# Mutational analysis of an antibody Fv against a bacterial sugar-phosphate isomerase

The surface covered by the antibody Fv comprised the highly charged C-terminal helix of a bacterial RpiB/LacA/LacB-family sugar-phosphate isomerase, the loop leading into that helix, and an adjacent patch of strands and loops.

Target sequence: MKIAIGNDHAGVDLKEKVADFLKGKGYEVENVGTDTKESVDYPDIARKVAKLVNDKECEFGIVICGTGIGISIAANKVPGIRCALCHNSFTAKLSRLHNNSNVLSLGARVIGDELALDIVDAYLTTDFEGGRHARRVDKIEEC

Starting Fv: VH: QVQLQHSGGGLEQPGGSLRISCAASGFTAGYYWDSWVRQAPGKGLQWVSTIYDNGTSAHYADSVRGRFTVSRDTSKNMVYLQMNSLRVEDTALYYCVKTQYLKEFWGQGTLVTVSS VL: DIQMTQSPATLSVSPGETVTLSCRASQSIGDDVAWYRHKAGQAPMILVSGASTRHSGAPARFSGSGYGTEFTLTITSLQSEDFAVYYCLQYDGSPPTFGQGTKVEVK

Folding the sequences together gives this model.
């Protein structure tokens, strides 16, 4: 399973820890974020992650900025992307289980490293339930 | 405009294997999912399996779990059902169903017969 | 699994009549019900989903209603193509499950 990861300058340290966690779990990681703390435009990063997910090169994406909010908004503007901003494992699980989310957003200034890893693990190990949720997700995708 | 064309199917012995497939044309790229639905002779419709958008999530009816595998080749617009350890009760007309943007598209079905 | 029970099993009627088919769920499923018409030799056709939302391509003579455990499909002014088997499907839970079918046949 290959995971796209992208971050702005606020997310460099958290991205590195998340990427290491993913590699330690046996995931392949495609890094399209910045590796320096010099300012970058998070919408450009969101679009790179979105493209990898939409093109089926990566099964899921993770995007990181200061609060996770701006980069999640940017990702959700790309058709086919269902980005969930999750700051706990409960919403991470439900975003997969009920909403078939394909991109996870994290706020590097909002959560600590251990919570972020717990969120990522819950997100990637939860399967989509289907049923009534599949038709509701279809309504989200119908534009 | 969306059209689903079946292939595969036929006669097999109990314990044997068979792969059936469904080719799609005329559909819009984006979010969709594929299901298999079957009808045994003289019986009603039964859901068999569903595979979702990214192919990482597949669900199965209890009667086929562990024996059947649904898969997808997105580059060829194909969905497959690999049927292993076939039983006489798997004899049915198998339909592929594609759901996209609140619309359902059904193929014509392919017959699978399992008998000695 | 959620069981769907259809009634009657068979309905004998004349063209032009109005009929109502019933479907009962073993537990509350909100409005997560679809109805299908299945003519011999053809693929099933979805008529209604969300208990009452008619699909494009389904004739206006089909209407659905219900919520919770009790659902109906009404066919006004039956046409020749309406003599078929009808199925309800719940998609509230996983796995989705069909009712056993109601056969509508000419009297």
């Amino acid at each position: 399973m290959k995971i796209a990861i992208g971050n702005d300058h606020a997310g460099v340290d958290l991205k590195e820890k998340v990427a290491d966690f993913l590699k330690g779990k046996g995931y392949e990681v495609e890094n399209v974020g910045t590796d320096t703390k010099e300012s970058v435009d998070y919408p450009d990063i969101a679009r790179k992650v979105a493209k990898l997910v939409n093109d089926k090169e990566c099964e899921f994406g993770i995007v990181i900025c200061g609060t996770g909010i701006g980069i999640s908004i940017a990702a959700n503007k790309v058709p086919g992307i269902r980005c969930a901003l999750c700051h706990n494992s409960f919403t991470a699980k439900l975003s997969r289980l009920h909403n078939n989310s394909n991109v996870l957003s994290l706020g590097a200034r909002v959560i600590g490293d251990e919570l972020a890893l717990d969120i990522v693990d819950a997100y990637l190990t939860t399967d989509f339930e289907g049923g009534r949720h599949a038709r509701r997700v279809d309504k989200i995708e119908e534009c | 405009q969306v059209q689903l064309q079946h292939s595969g199917g036929g006669l097999e012995q109990p314990g044997g294997s068979l792969r059936i497939s469904c080719a799609a044309s005329g559909f819009t790229a984006g979010y969709y999912w594929d299901s298999w639905v079957r009808q045994a002779p003289g019986k009603g419709l039964q859901w068999v399996s569903t595979i979702y958008d990214n192919g990482t999530s597949a669900h199965y009816a209890d009667s086929v779990r562990g024996r059947f595998t649904v898969s997808r080749d997105t580059s060829k617009n194909m969905v497959y059902l690999q049927m292993n350890s076939l039983r006489v009760e798997d004899t049915a007309l198998y339909y592929c169903v594609k759901t996209q943007y609140l619309k359902e598209f059904w193929g014509q079905g392919t017959l699978v017969t399992v008998s000695s | 699994d959620i069981q769907m029970t259809q009634s009657p099993a068979t309905l004998s009627v004349s063209p032009g009549e109005t009929v109502t088919l019933s479907c009962r769920a073993s537990q509350s499923i909100g409005d997560d019900v679809a109805w299908y018409r299945h003519k011999a030799g053809q693929a099933p056709m979805i008529l209604v989903s969300g208990a009452s939302t008619r699909h494009s391509g389904a004739p206006a003579r089909f209407s659905g209603s219900g919520y919770g455990t009790e659902f109906t499909l009404t066919i006004t002014s039956l046409q020749s193509e309406d003599f078929a088997v009808y199925y309800c499907l719940q998609y509230d839970g996983s796995p989705p499950t069909f009712g056993q079918g109601t056969k509508v046949e000419v009297k």

All structures were computed, and all binding changes came from a model's assessment of each predicted interface, not from measurement. Numbering runs sequentially along each chain and follows no antibody scheme. Antibody residues are marked VH or VL; all others belong to the target. The parent sequence is the best design at the time of each trial.

## Trial 1: VL Y91A

VL Tyr91, in CDR-L3, lay against Arg132 and Arg135 and shared a backbone hydrogen bond with Arg132. Its mutation to alanine left the predicted stability of the complex about unchanged and was not kept.

The backbone bond survived, and Arg135 traded its salt bridge with VH Glu104 for bridges with VL Asp31 and VL Asp32, which may have offset the lost ring.

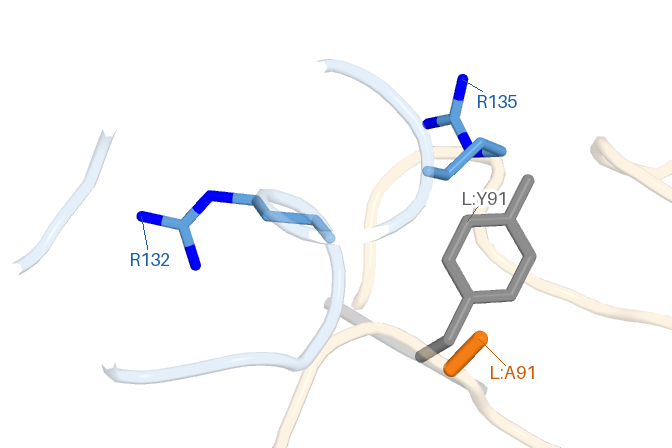
VL Y91A with Arg132 and Arg135, showing the old side chain in gray, the new one in orange and target residues in blue. The close-ups each come from a single predicted structure, whose polar contacts are dashed; the text counts only contacts that most of the models share.

## Trial 2: VH W33Y

VH Trp33, in CDR-H1, contacted the helix at Ala134, Arg135 and Asp138. The W33Y form was predicted to perform on a par with the parent sequence, which was retained.

Tyrosine kept only the Ala134 contact, and VH Tyr31 lost touch with Arg82. The larger indole ring therefore appeared dispensable.

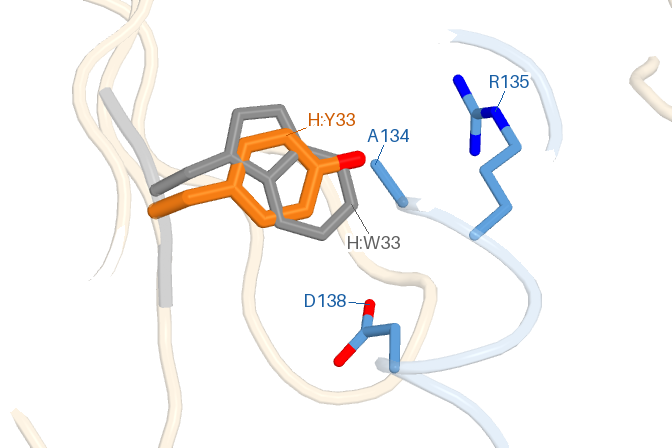
VH W33Y with Ala134, Arg135 and Asp138.

## Trial 3: VH D53R + VH Y101L + VL Y91D

VH Asp53 (CDR-H2) formed a salt bridge with Arg82. VH Tyr101 (CDR-H3) touched Glu141 and Glu142 and bonded to Asp138 through its backbone, while VL Tyr91 met Arg132 and Arg135. For this variant, predicted binding deteriorated sharply, and the mutations were dropped.

The complex could not be modelled reliably. Repulsion between VH Arg53 and Arg82 was a plausible cause, but the three effects could not be separated.

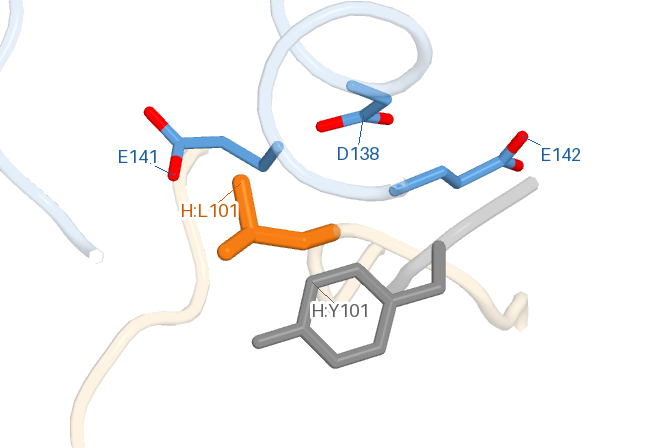
VH Y101L with Asp138, Glu141 and Glu142.

## Trial 4: VH Y31K

VH Tyr31, in CDR-H1, rested on Arg82, Val137, Asp138 and Glu141. With Y31K on the binder, predicted binding fell far below that of the parent sequence, which was kept.

Lysine only grazed Pro79 and Gly80, and VH Leu102 lost its hold on Asp138. A flexible, charged chain was probably a poor substitute for a flat ring between Arg82 and the helix.

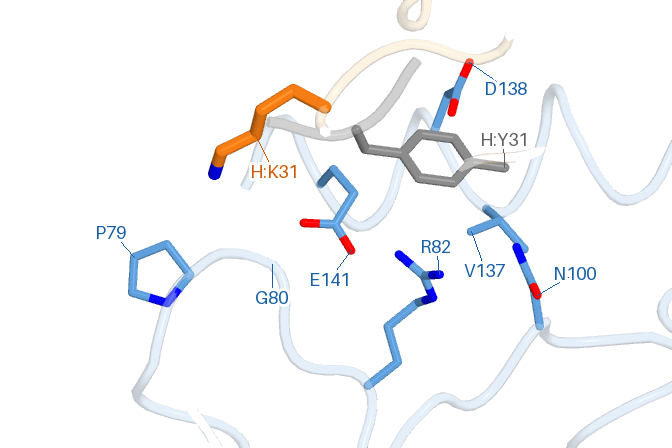
VH Y31K with Pro79, Gly80, Arg82, Val137, Asp138 and Glu141.

## Trial 5: VH D53G

VH Asp53, the salt-bridge partner of Arg82, was replaced by glycine. This left the Fv a weaker predicted binder and was not adopted.

Glycine made no persistent contact. Loss of the charge pair likely outweighed a new hydrogen bond from VH Tyr52 to the Gly131 backbone.

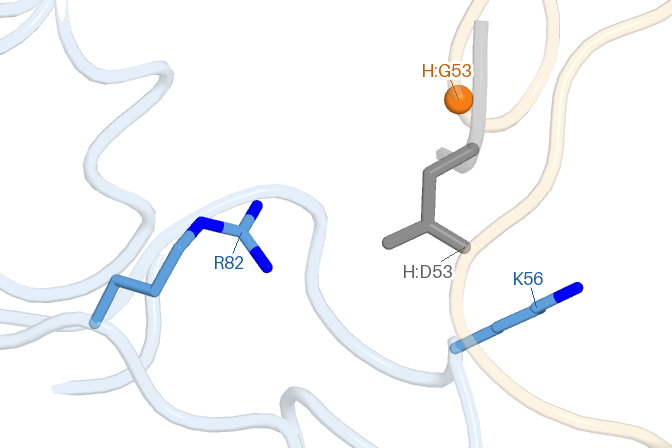
VH D53G with Lys56 and Arg82.

## Trial 6: VH Y31R + VH L102T + VL G93F

VH Tyr31 spanned Arg82 and the helix, and VL Gly93 (CDR-L3) brushed Gly131. VH Leu102 (CDR-H3) touched Asp138 and Lys139, with a backbone hydrogen bond to the former. The combined mutations were predicted to destabilize the complex greatly and were discarded.

No dependable binding geometry emerged. Another positive charge in place of VH Tyr31 may have acted as lysine did, although the other mutations could have contributed.

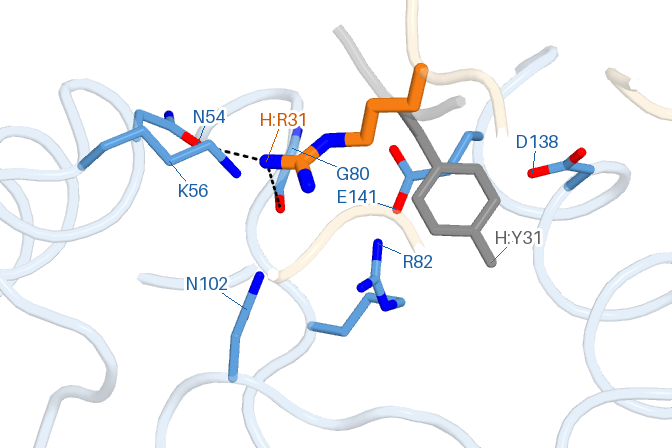
VH Y31R with Gly80, Arg82, Asp138 and Glu141.

## Trial 7: VH L102A

VH Leu102, lying against Asp138 and Lys139, was shortened to alanine. The L102A form performed about as well as the parent sequence in the prediction and was not carried forward.

The packing disappeared, but the backbone hydrogen bond to Asp138 remained, suggesting that the main chain mattered more here than the leucine side chain.

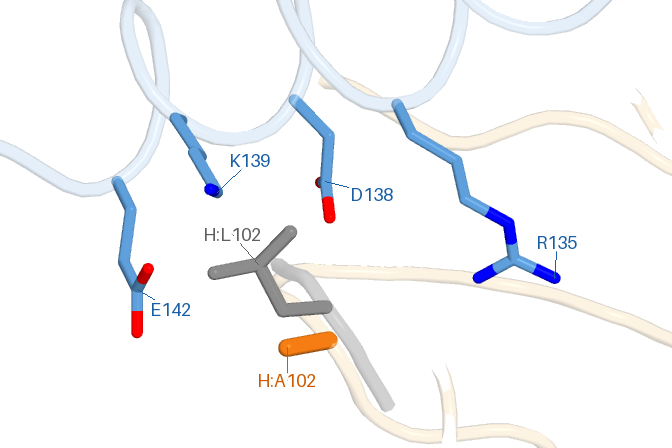
VH L102A with Arg135, Asp138, Lys139 and Glu142.

## Trial 8: VH L102I + VL Y91L + VL D92G

VH Leu102 engaged Asp138 and Lys139, and VL Tyr91 engaged Arg132 and Arg135. VL Asp92 (CDR-L3) held Arg132 by a salt bridge and a backbone hydrogen bond. For this variant, modelled binding worsened, so the parent sequence stood.

VH Ile102 made no lasting contact, and the two VL positions kept only their backbone bonds to Arg132. Either loss might have been responsible, despite gains that included a salt bridge between VL Asp32 and Arg136.

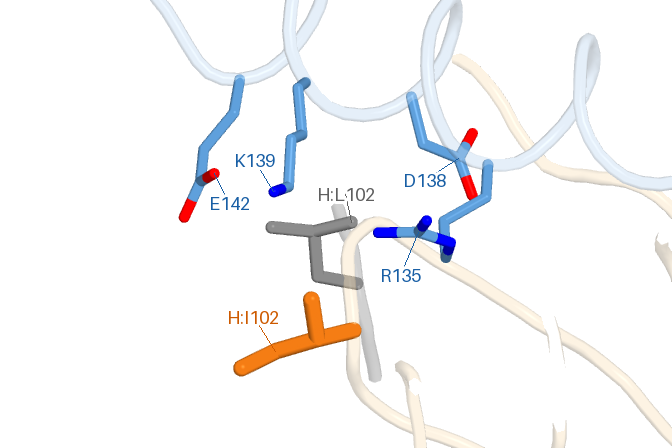
VH L102I with Arg135, Asp138, Lys139 and Glu142.

## Trial 9: VH W33Y + VH Y52F + VH G55P

VH Trp33 touched Ala134, Arg135 and Asp138. In CDR-H2, VH Tyr52 covered Phe128, Gly130 and Ala134, whereas VH Gly55 had no stable partner. With these mutations on the binder, predicted binding rose, and the variant became the parent sequence.

VH Tyr33 retained Ala134, VH Phe52 retained all its partners, and VH Pro55 made no consistent contact. VL Asp92 gained a bond between its backbone and that of Arg132, while some packing elsewhere was lost. These contacts did not clearly explain the gain. Proline may have stiffened CDR-H2, but only W33Y, which was neutral, had been tested alone.

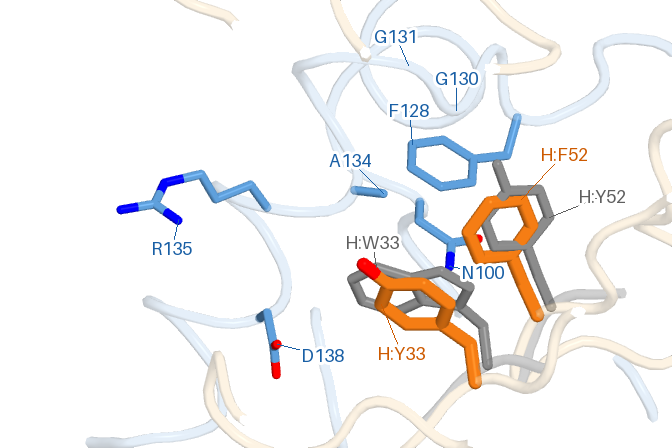
VH Y52F + VH W33Y with Phe128, Gly130, Ala134, Arg135 and Asp138.

## Trial 10: VH N54A + VH L102I + VL S94W

In the new parent sequence, VH Asn54 (CDR-H2) leaned on Phe60, and VH Leu102 on Arg135, Asp138 and Lys139. VL Ser94 (CDR-L3) skimmed Glu129, Gly130 and Gly131. The mutations left the Fv a much weaker predicted binder and were rejected.

The VH Ala54 backbone bonded to Arg82 and Asn102. VH Asp53 switched its salt bridge from Arg82 to Lys56 and lost a hydrogen bond to Asn100. VH Ile102 kept the Asp138 bond and Lys139 contact, and VL Trp94 lay over Gly130 and Gly131. The bulky tryptophan or β-branched isoleucine may have fitted poorly, but no single cause was established.

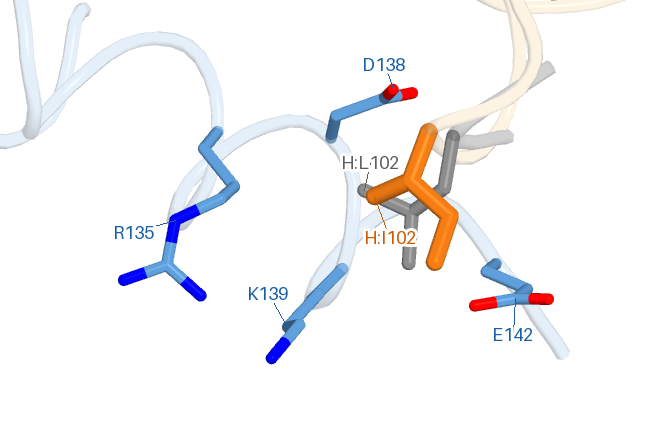
VH L102I with Arg135, Asp138, Lys139 and Glu142.

## Trial 11: VL S94R

VL Ser94, in light contact with Glu129 to Gly131, was changed to arginine. The predicted outcome was an essentially unchanged complex stability, and serine was retained.

Arginine only brushed Asp127, Phe128 and Glu129. It formed no salt bridge with either acid, which probably explained why the added charge brought no benefit.

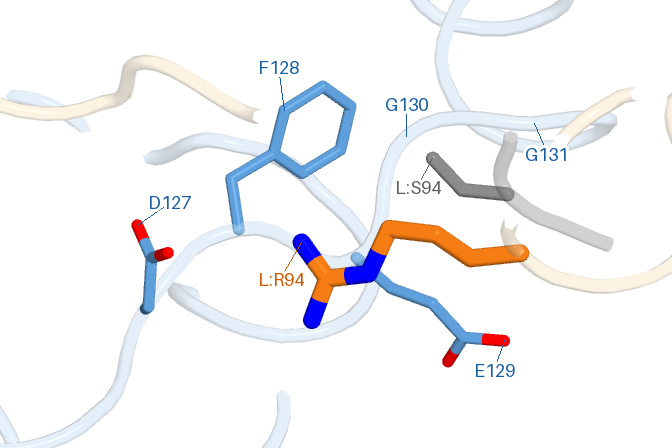
VL S94R with the loop from Asp127 to Gly131.

## Trial 12: VH F52Y + VL D31N + VL P96L

VH Phe52 covered Phe128, Gly130 and Ala134; neither VL Asp31 (CDR-L1) nor VL Pro96 (CDR-L3) regularly reached the target. This form was predicted to perform much like the parent sequence and did not replace it.

VH Tyr52 kept the same partners, VL Asn31 remained unengaged, and VL Leu96 grazed Gly131. VH Ser57 lost its hydrogen bond to Asp127. Either aromatic ring seemed acceptable at VH position 52, unless the other mutations masked a difference.

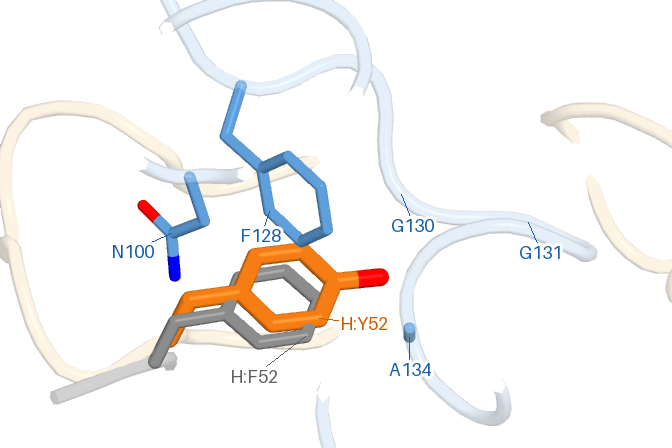
VH F52Y with Phe128, Gly130, Gly131 and Ala134.

## Trial 13: VH Y31V + VH F52I + VH Y101H

VH Tyr31 lay on Val137, Asp138 and Glu141, VH Phe52 on Phe128, Gly130 and Ala134, and VH Tyr101 on Glu141 and Glu142. For this variant, computed binding deteriorated greatly, and the parent sequence was kept.

VH Val31 had no stable contact, VH Ile52 reached only Phe128, and VH His101 kept Glu142 and the backbone bond to Asp138. The salt bridge from VH Asp53 to Arg82 also vanished. Together, the smaller side chains probably covered too little of the surface.

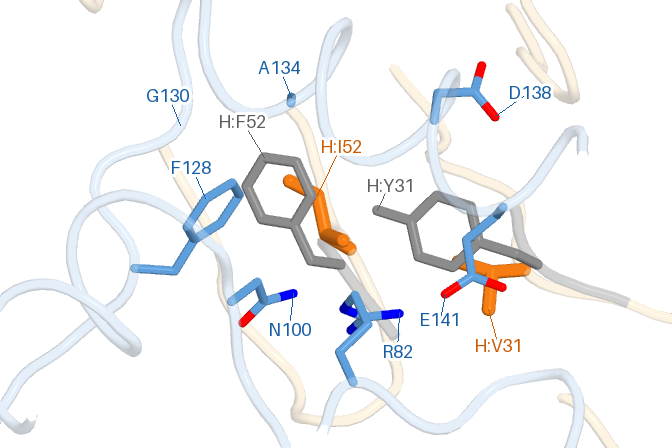
VH Y31V + VH F52I with Arg82, Phe128, Gly130, Ala134, Asp138 and Glu141.

## Trial 14: VH Y31F

This mutation removed only the hydroxyl of VH Tyr31, which contacted Val137, Asp138 and Glu141. It left the Fv a weaker binder in the prediction and was not kept.

Phenylalanine preserved those contacts. The bond between VH Ser57 and Asp127 was lost, but that had carried no evident cost in trial 12. The hydroxyl thus appeared to matter in this polar setting, for reasons the contacts did not reveal.

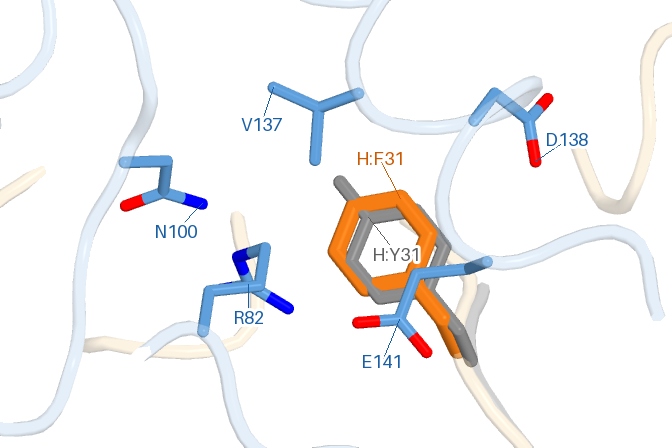
VH Y31F with Arg82, Asn100, Val137, Asp138 and Glu141.

## Trial 15: VH N54Q

VH Asn54, which leaned on Phe60, was lengthened by one methylene group to glutamine. The mutation was predicted to stabilize the complex and was adopted.

VH Gln54 touched Val53 and hydrogen-bonded to the target's Asn54 and the Gly80 backbone, while its own backbone bonded to Arg82 and Asn102. VH Pro55 settled against Phe60 and Asn102, and VH Asp53 moved its salt bridge from Arg82 to Lys56. Much of this rearrangement had also accompanied alanine in trial 10, so the longer amide's own contacts were the likelier source of the gain, although that trial included other mutations.

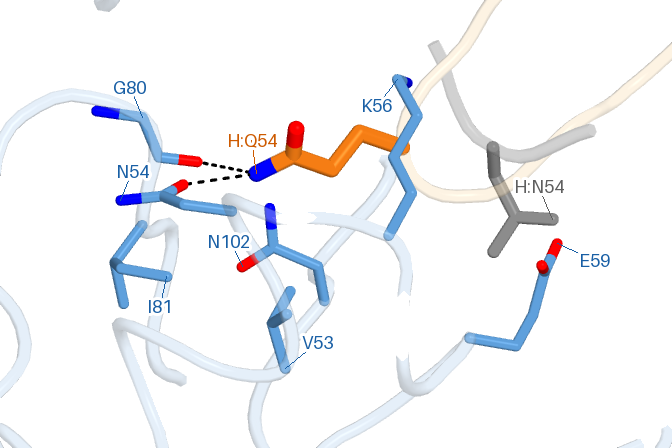
VH N54Q with the target's Val53, Asn54, Lys56, Gly80 and Asn102.

## Final design

The best design carried VH W33Y + VH Y52F + VH N54Q + VH G55P. Its interface was modelled with confidence, and its predicted binding was far better than that of the starting Fv.

Final Fv: VH: QVQLQHSGGGLEQPGGSLRISCAASGFTAGYYYDSWVRQAPGKGLQWVSTIFDQPTSAHYADSVRGRFTVSRDTSKNMVYLQMNSLRVEDTALYYCVKTQYLKEFWGQGTLVTVSS VL: DIQMTQSPATLSVSPGETVTLSCRASQSIGDDVAWYRHKAGQAPMILVSGASTRHSGAPARFSGSGYGTEFTLTITSLQSEDFAVYYCLQYDGSPPTFGQGTKVEVK

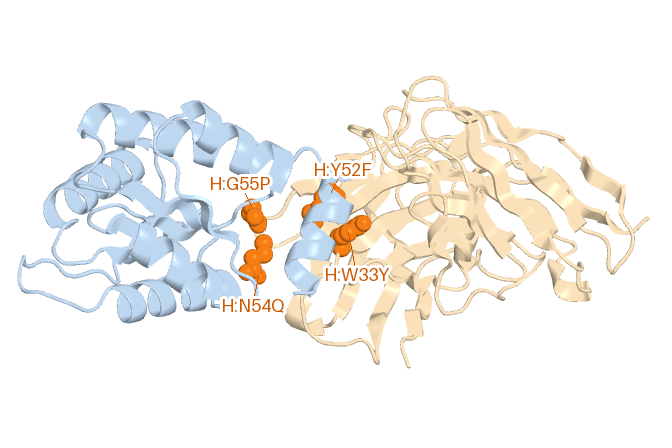
The final complex, with the target in pale blue, the binder in pale orange and side chains that differ from the start as orange spheres.

## What the predictions favored

Along the helix, the predictions favored tyrosine at VH position 31, against Val137, Asp138 and Glu141, with the backbones of VH positions 101 and 102 bonded to Asp138. Around Ala134, tryptophan or tyrosine served at VH position 33, and phenylalanine or tyrosine at VH position 52. On the adjacent patch, the preferred CDR-H2 combined VH Asp53, paired with a basic residue, and VH Gln54, long enough to reach several polar partners. It also carried VH Pro55, whose separate contribution was untested. CDR-L3 held Arg132 through its backbone, and alanine was tolerated singly at VL position 91 and VH position 102.

The predictions argued against replacing VH Tyr31, even with phenylalanine, and against removing the acid at VH position 53. Shrinking several aromatic residues at once was also disfavored, as was every variant with a β-branched residue at VH position 102, although those were tested only alongside other mutations.